Student: The target is a YCII-related domain-containing protein from Mycobacteriaceae: MFLFRLIPPRADFAQTMTDIEQHTMHLHMTYWQELLAAGRVVVYGPVADPEGVWGLGVLRAADRAEALAIAEDDPSVRAGVNTFEVLEIMGGTTG

The starting antibody Fv, with heavy (HC) and light (LC) chains each numbered sequentially, is: VH: EVQLVESGGGLVQPGRSLRLSCTASGFTFSDYWMSWVRQAPGKGLEWVAEIRTEETNYHTEYAESVKGRFTISRDDSKSIVYLQMNSLRTEDTALYYCTRLNDKKGKPGSGGYLYMDVWGKGTTVTVSS VL: DIQMTQSPSSVSASVGDRVTITCRASQSVGDLLNWYQQKPGKAPKLLIYAASNLQSGVPSRFSGSGSGTDFTLTISSLQPEDFASYFCQQTLLRPYTFGGGTKVEME

Computed backbone of the complex, before any changes:
Amino acid sequence: MFLFRLIPPRADFAQTMTDIEQHTMHLHMTYWQELLAAGRVVVYGPVADPEGVWGLGVLRAADRAEALAIAEDDPSVRAGVNTFEVLEIMGGTTG
Amino acid sequence: EVQLVESGGGLVQPGRSLRLSCTASGFTFSDYWMSWVRQAPGKGLEWVAEIRTEETNYHTEYAESVKGRFTISRDDSKSIVYLQMNSLRTEDTALYYCTRLNDKKGKPGSGGYLYMDVWGKGTTVTVSS
Amino acid sequence: DIQMTQSPSSVSASVGDRVTITCRASQSVGDLLNWYQQKPGKAPKLLIYAASNLQSGVPSRFSGSGSGTDFTLTISSLQPEDFASYFCQQTLLRPYTFGGGTKVEME
């Protein structure tokens, strides 16, 4: 399993989105909803970090290369609104 | 000087195969996503396929019209991208361009915009009985 | 698929004219709209990326504007070398669709 971290362009992004940014994030949410429906996601959602809200996804991928390709296709990454990190979850256990 | 030079086009019968090559020079080929775009005679442009870099184990994507018939690949040591075209149809007749995608890796502070900033001159594929 | 509709399909103009070409997406593409120029017998050349960013080496008489679904390429004062076809392209979602093109020709 792989951790996907969606990194906002600024700390107050969740509170200060422009109309274009809001539309991009709608496409981003649709993308992750489709991944979830396809069984490729364990969980996704915003993280209430005191230093600013960011996005979490936990991916079911065969390897890091597959997880990276999924991350590169995220509309918010494609649009240049957000950047990302992909990290392997060592020994992850699900309920 | 950044260049892309396509080759391998020709006249083939429907159902046959053809392999296109695109030789890149003047830039660090292995850092860039590459793609093929085609233009049928007197028509507009159609994206065909993309291939990414080693970081994603050369992830590929295809237009639905060619999926299962065409295979994009690359050889970073030779700076060449290929398009293997199987089961060719008359509607595949076009001028085929090799393109470089401006590739921003999803790292903090990187732009994520995709655009085709370098094009080759194209190679013609004619599929006719 | 996101459909890209360009208008007009052709325009007749004279050197010095202001030329405006529009591109409409069937759904919002944010800023992910590129413009290319193609002269007869030549490969396309990138003019503008991400709706409004002028590619290096492209004359400043070219400009792009718009966001979402409606985009415009403007040539402020047409030059002899600008008679060509112009294509928009969205790259937000695959397939990366192009508009049908606009031919700018001498009146």
């Amino acid at each position: 399993m792989f951790l996907f971290r969606l990194i906002p362009p600024r700390a107050d992004f969740a509170q200060t989105m422009t109309d274009i940014e809001q539309h991009t994030m709608h496409l981003h949410m649709t993308y992750w909803q489709e991944l979830l429906a396809a069984g490729r996601v364990v969980v996704y959602g915003p993280v209430a970090d005191p230093e600013g809200v960011w996005g979490l996804g936990v991916l079911r991928a065969a390897d890091r290369a597959e997880a990276l390709a999924i991350a590169e296709d995220d509309p918010s990454v494609r649009a240049g609104v957000n950047t990302f990190e992909v990290l392997e979850i060592m020994g992850g256990t699900t309920g | 000087e950044v260049q892309l030079v396509e080759s391998g086009g020709g006249l083939v019968q429907p159902g046959r195969s053809l392999r296109l090559s695109c030789t890149a020079s003047g830039f660090t080929f292995s850092d860039y996503w590459m793609s093929w775009v085609r233009q049928a005679p007197g028509k507009g442009l159609e994206w065909v396929a993309e291939i990414r870099t080693e970081e994603t184990n050369y992830h590929t994507e295809y237009a639905e019209s060619v999926k299962g018939r065409f295979t994009i690949s690359r050889d970073d040591s030779k700076s060449i991208v290929y398009l293997q075209m199987n089961s060719l149809r008359t509607e595949d007749t076009a001028l085929y361009y090799c393109t470089r995608l401006n590739d921003k890796k999803g790292k903090p502070g990187s732009g994520g915009y995709l655009y085709m900033d370098v094009w080759g001159k194209g190679t013609t594929v004619t599929v006719s009985s | 698929d996101i459909q890209m509709t360009q208008s007009p399909s052709s325009v007749s103009a004279s050197v010095g004219d202001r030329v405006t070409i529009t591109c409409r997406a069937s759904q919002s593409v944010g800023d992910l709209l590129n413009w290319y120029q193609q002269k007869p017998g030549k490969a396309p050349k990138l003019l503008i990326y991400a709706a409004s960013n002028l590619q290096s080496g492209v004359p400043s008489r070219f400009s792009g504007s718009g966001s979402g679904t409606d985009f415009t390429l403007t040539i402020s004062s047409l030059q002899p070398e600008d008679f060509a076809s112009y294509f928009c392209q969205q790259t937000l979602l695959r397939p990366y669709t192009f508009g049908g093109g606009t031919k700018v020709e001498m009146e």

Tutor: Every structure and every effect on binding here comes from computation, not from measurement.

Student: What does HC R52->N/P108->I do?

Tutor: HC R52, in CDR-H2, forms salt bridges with target E72 and D73 and hydrogen-bonds to the backbone of target A69, though it lies near the positive target R78. HC P108, in CDR-H3, has no consistent contact. The modelled interaction gets much weaker, and no reliable pose emerges. Losing the salt bridges is a plausible cause, but this variant cannot separate the substitutions.

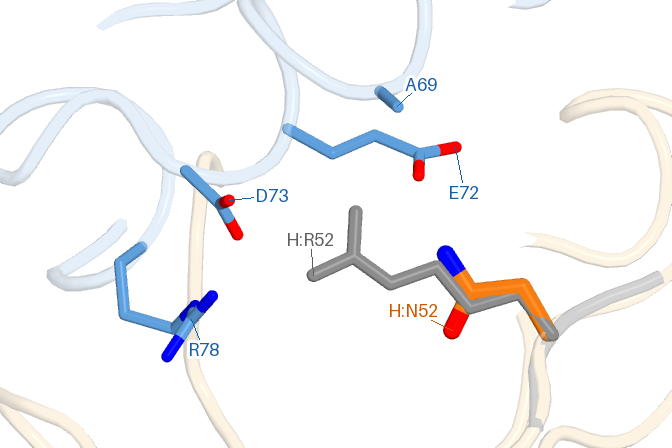
HC R52->N is overlaid on the earlier pose near target A69, E72, D73 and R78, with the old side chain gray, the new one orange and target residues blue. These views use one predicted model apiece and draw its polar contacts as dashes; the text goes by what most predictions agree on, which may be fewer bonds.

Student: And HC P108->A alone, at that same unengaged proline?

Tutor: Predicted binding is essentially unchanged. Alanine only grazes target E72, so probably little is gained or lost. The proline stays.

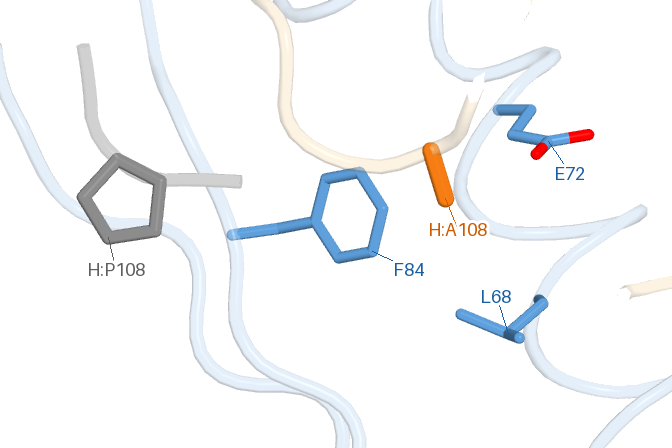
HC P108->A is shown near target L68, E72 and F84, with the old binder overlaid on the new pose.

Student: What about HC R52->D/LC L92->F?

Tutor: Besides the salt-bridging arginine, this replaces a CDR-L3 leucine resting against target L27 and A79. The pair is predicted to diminish binding greatly, leaving the pose uncertain. Aspartate would plausibly repel target E72 and D73; the phenylalanine's own effect is unknown.

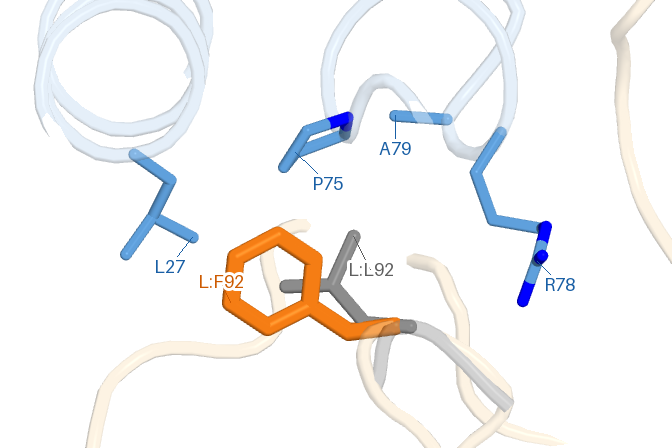
LC L92->F is overlaid on the earlier pose beside target L27, P75, R78 and A79.

Student: How does HC W33->F fare?

Tutor: This CDR-H1 tryptophan lies against target E72. With phenylalanine, the modelled interaction gets weaker. The antibody cannot be placed reliably, but the smaller ring may cover the glutamate less well.

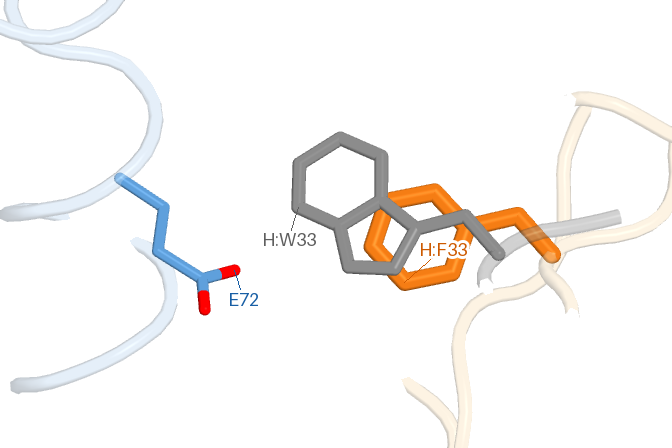
HC W33->F is shown with target E72.

Student: What happens with HC G112->D?

Tutor: The glycine, in CDR-H3, brushes target V77 and R78. The modelled interaction holds about level. Aspartate only skims target R78 and forms no salt bridge, suggesting that a nearby opposite charge is not enough. It is not kept.

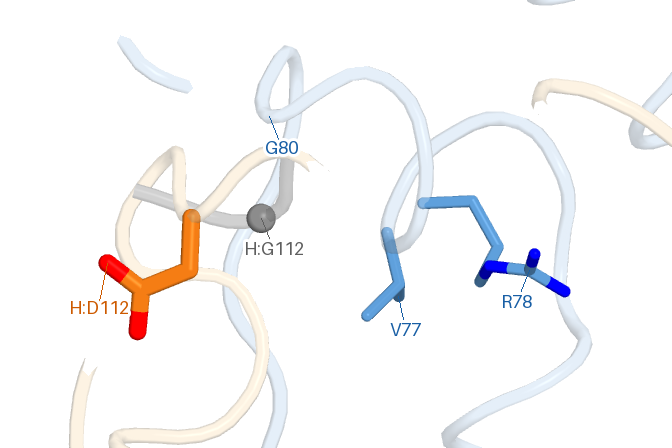
HC G112->D is shown with target V77, R78 and G80.

Student: And HC R52->Y/L114->E?

Tutor: HC R52 pairs with the target's acidic patch, while HC L114, in CDR-H3, has marginal contact with target R78. The modelled interaction gets far weaker, with no dependable pose. Tyrosine cannot supply the arginine's charge, which may explain it, although the glutamate could contribute too.

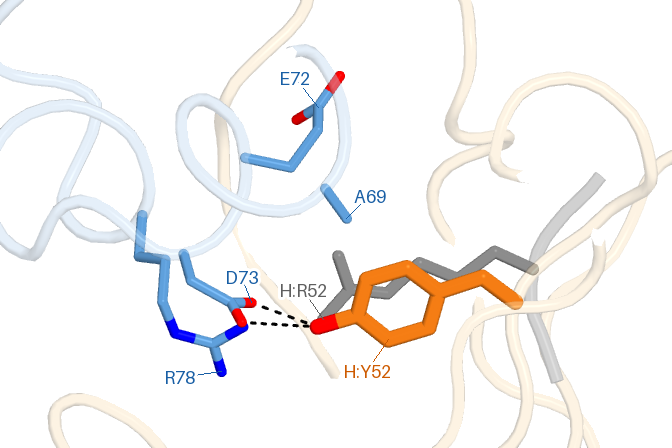
HC R52->Y is shown with target A69, E72, D73 and R78.

Student: What about HC R52->K, which keeps the charge facing target E72 and D73?

Tutor: It is predicted to diminish binding sharply, and its contacts cannot be read with confidence. This isolates the position and suggests that charge alone is insufficient. Arginine's flat guanidinium group can donate hydrogen bonds to several partners in a geometry that lysine probably cannot match.

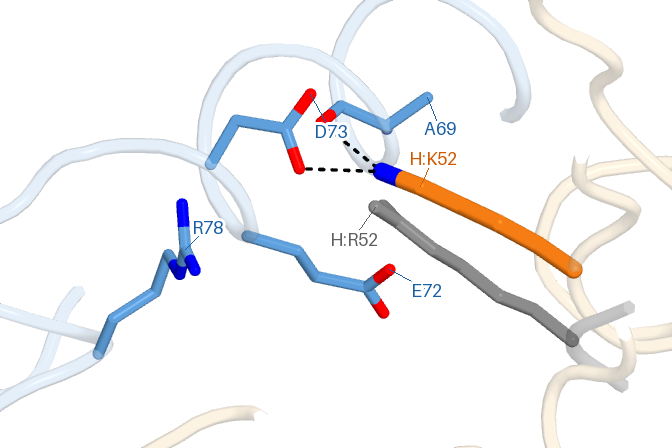
HC R52->K is shown with target A69, E72, D73 and R78.

Student: What does LC L93->R do?

Tutor: That CDR-L3 leucine sits against target P75. The modelled interaction gets stronger, making this the best design so far. The arginine forms a salt bridge with target E34, the likely source of the gain, and the backbones of HC Y113 and target R78 become hydrogen-bonded. These apparently outweigh the losses: LC S28 gives up its packing and backbone hydrogen bond with target H23, and LC T91 its backbone bond to target R78.

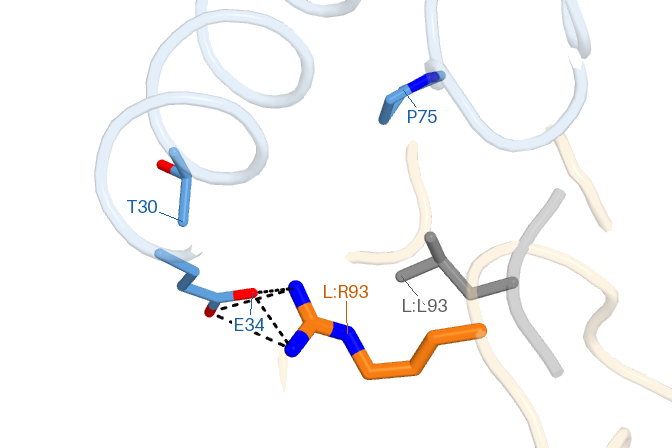
LC L93->R is shown with target T30, E34 and P75.

Student: On that background, what about HC G111->D/LC G30->S?

Tutor: Both glycines make only glancing contact, HC G111 with target V77 and R78, and LC G30, in CDR-L1, with target H23 and L27. Together the substitutions are predicted to diminish binding. The serine hydrogen-bonds to target T24, and the aspartate just reaches target G80. LC T91 and Y96 gain hydrogen bonds to target R78, while LC S28 loses a remaining bond to target H23. These contacts do not readily explain the decline.

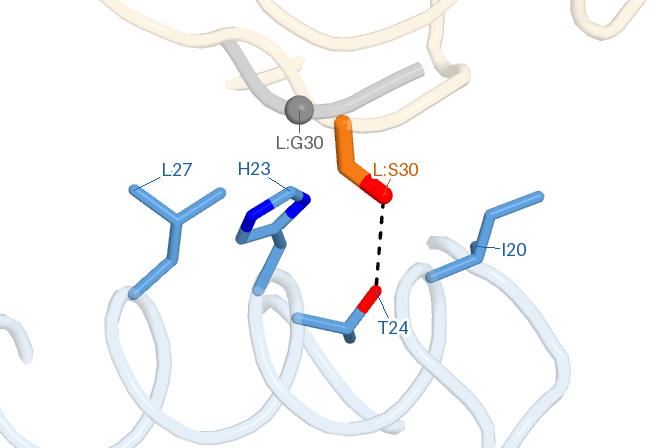
LC G30->S is shown with target I20, H23, T24 and L27.

Student: How about HC G109->N/Y113->G, both in CDR-H3?

Tutor: HC G109 grazes target E72 and F84. HC Y113 leans on target A79 and hydrogen-bonds to its backbone, besides making the backbone bond with target R78. This variant is predicted to boost binding, and both substitutions carry forward.

The asparagine finds no lasting partner, and the new glycine keeps only the backbone bond. Target R78 gains hydrogen bonds with LC Y96 and the backbones of LC T91 and L92, while bonds from HC G112 to target V77 and LC S28 to target H23 disappear. Removing the bulky ring may let the loops settle around target R78, but neither substitution can be credited alone.

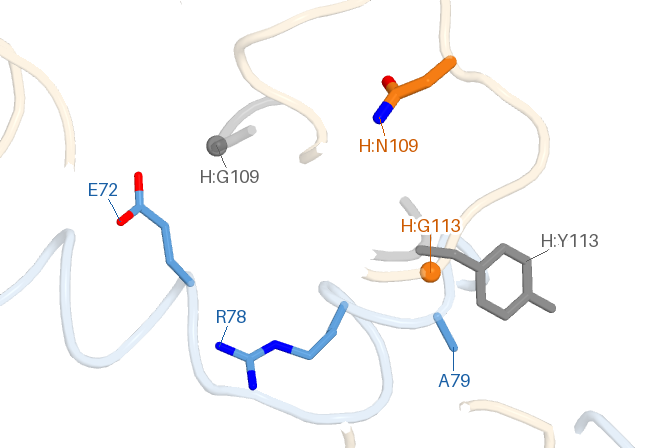
HC G109->N/Y113->G is shown with target E72, R78 and A79.

Student: What comes of LC T91->W/R94->Y?

Tutor: In CDR-L3, LC T91 bonds to target R78 through its backbone, and LC R94 forms a salt bridge with target D73 while close to that same target arginine. The modelled interaction gets weaker. Tryptophan keeps the backbone bond and adds packing against target R78, tyrosine hydrogen-bonds to it, and LC S28 regains its bond to target H23. The lost salt bridge may outweigh all this, or the tryptophan may be too bulky.

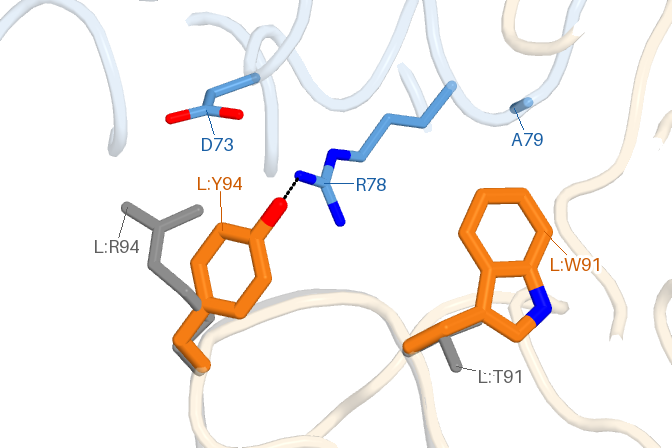
LC T91->W/R94->Y is shown with target D73, R78 and A79.

Student: And HC W33->N/E55->Q?

Tutor: HC W33 covers target E72, and HC E55, in CDR-H2, rests on target L68 with its charge near that same glutamate. The pair is predicted to diminish binding. Glutamine keeps the leucine contact without the charge, but asparagine makes no stable contact. New packing appears elsewhere, including HC K105 against target E72 and HC P108 against target T83. Losing the tryptophan is the likelier cause, since phenylalanine there also weakens the prediction.

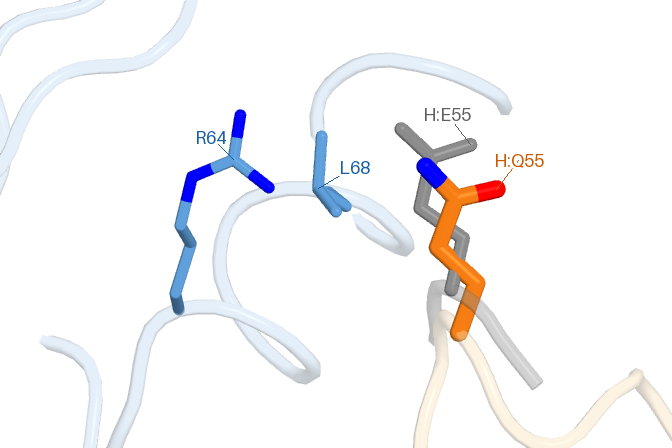
HC E55->Q is shown with target R64 and L68.

Student: What does HC L114->Q do?

Tutor: In the best design so far, this leucine packs against target R78. The modelled interaction gets much weaker. Glutamine still lies against that arginine and hydrogen-bonds to its backbone, while HC G113 trades its backbone-to-backbone bond for a different hydrogen bond to the same residue. A polar side chain may disturb the backbone pairing, though the contacts hardly account for so large a drop.

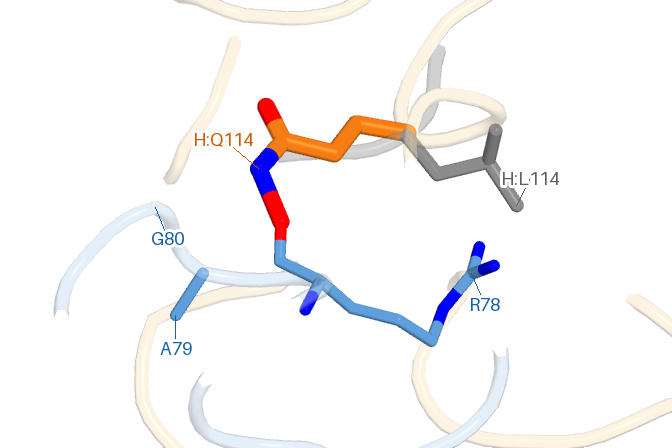
HC L114->Q is shown with target R78, A79 and G80.

Student: How does LC D31->M fare?

Tutor: This CDR-L1 aspartate touches target I20. The substitution is predicted to boost binding and is kept. Methionine contacts both target I20 and A79, although LC L92 loses its backbone bond to target R78. A flexible, nonpolar side chain probably suits these hydrophobic neighbours better than a carboxylate, which is costly to shield from water.

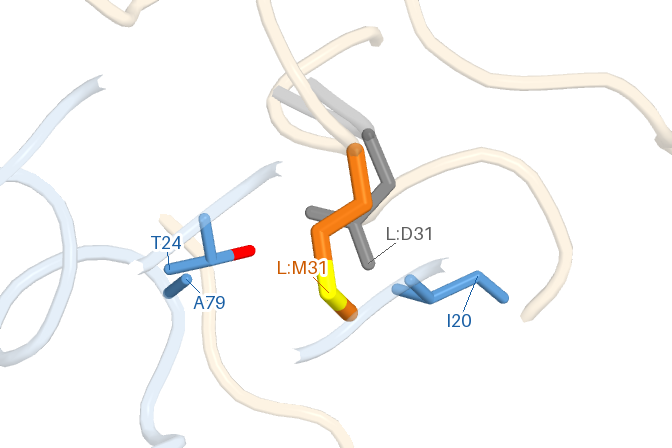
LC D31->M is shown with target I20, T24 and A79.

Student: What about LC R93->Y, where the arginine pairs with target E34?

Tutor: The modelled interaction gets weaker. Tyrosine merely brushes target L27, and the salt bridge is gone. Arginine outperforms both leucine and tyrosine in the predictions, which supports the charge pair as the reason.

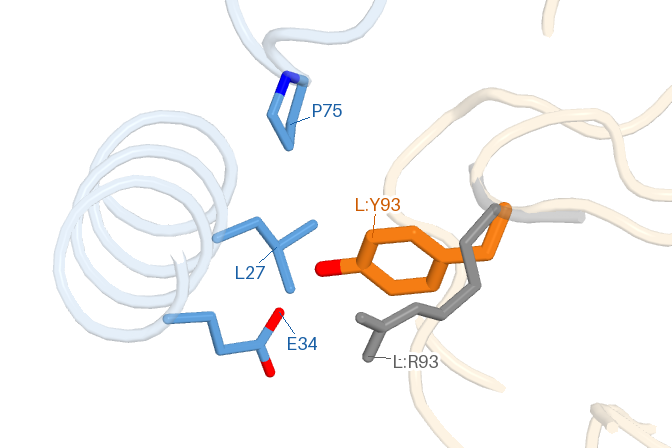
LC R93->Y is shown with target L27, E34 and P75.

Student: And HC N57->M?

Tutor: The asparagine, in CDR-H2, scarcely reaches target A65. Predicted binding stays about the same. Methionine does settle against that alanine, but so small a contact apparently adds little, and it is not kept.

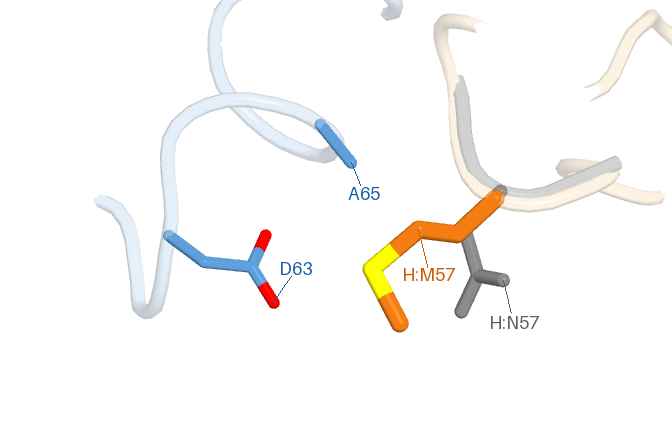
HC N57->M is shown with target D63 and A65.

Student: Which design is best overall?

Tutor: The one carrying HC G109->N/Y113->G and LC D31->M/L93->R. Its modelled interaction is much stronger than the starting design's, and its interface is predicted with confidence.

Its sequence is: VH: EVQLVESGGGLVQPGRSLRLSCTASGFTFSDYWMSWVRQAPGKGLEWVAEIRTEETNYHTEYAESVKGRFTISRDDSKSIVYLQMNSLRTEDTALYYCTRLNDKKGKPNSGGGLYMDVWGKGTTVTVSS VL: DIQMTQSPSSVSASVGDRVTITCRASQSVGMLLNWYQQKPGKAPKLLIYAASNLQSGVPSRFSGSGSGTDFTLTISSLQPEDFASYFCQQTLRRPYTFGGGTKVEME

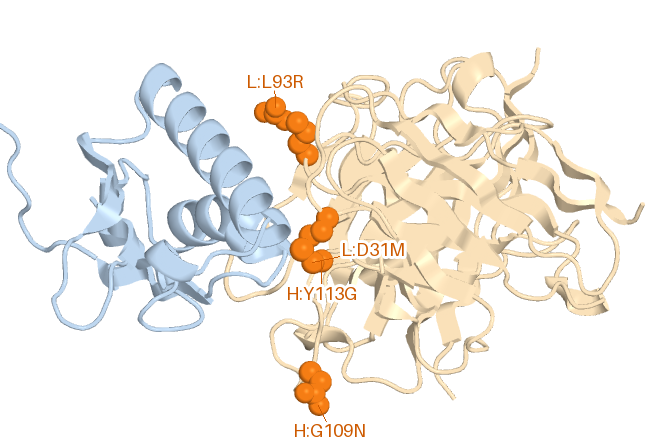
The final complex is shown with the target pale blue, the binder pale orange and side chains that differ from the start as orange spheres.

Student: So what does this target want from a binder?

Tutor: The predictions favor arginines facing its acidic helical residues: HC R52 at target E72 and D73, LC R93 at target E34 and, less certainly, LC R94 at target D73. They favor a large aromatic, HC W33, against target E72, and nonpolar side chains at HC L114, against target R78, and LC M31, against target I20 and A79. Target R78 is also held by hydrogen bonds with LC Y96 and the backbones of HC G113 and LC T91, an arrangement that a small residue at HC 113 may help.

They argue against replacing HC R52, even with lysine, shrinking HC W33, making HC L114 polar or trading salt bridges for tyrosines. An extra hydrogen bond or a small added contact is not, by itself, a reason to expect stronger binding.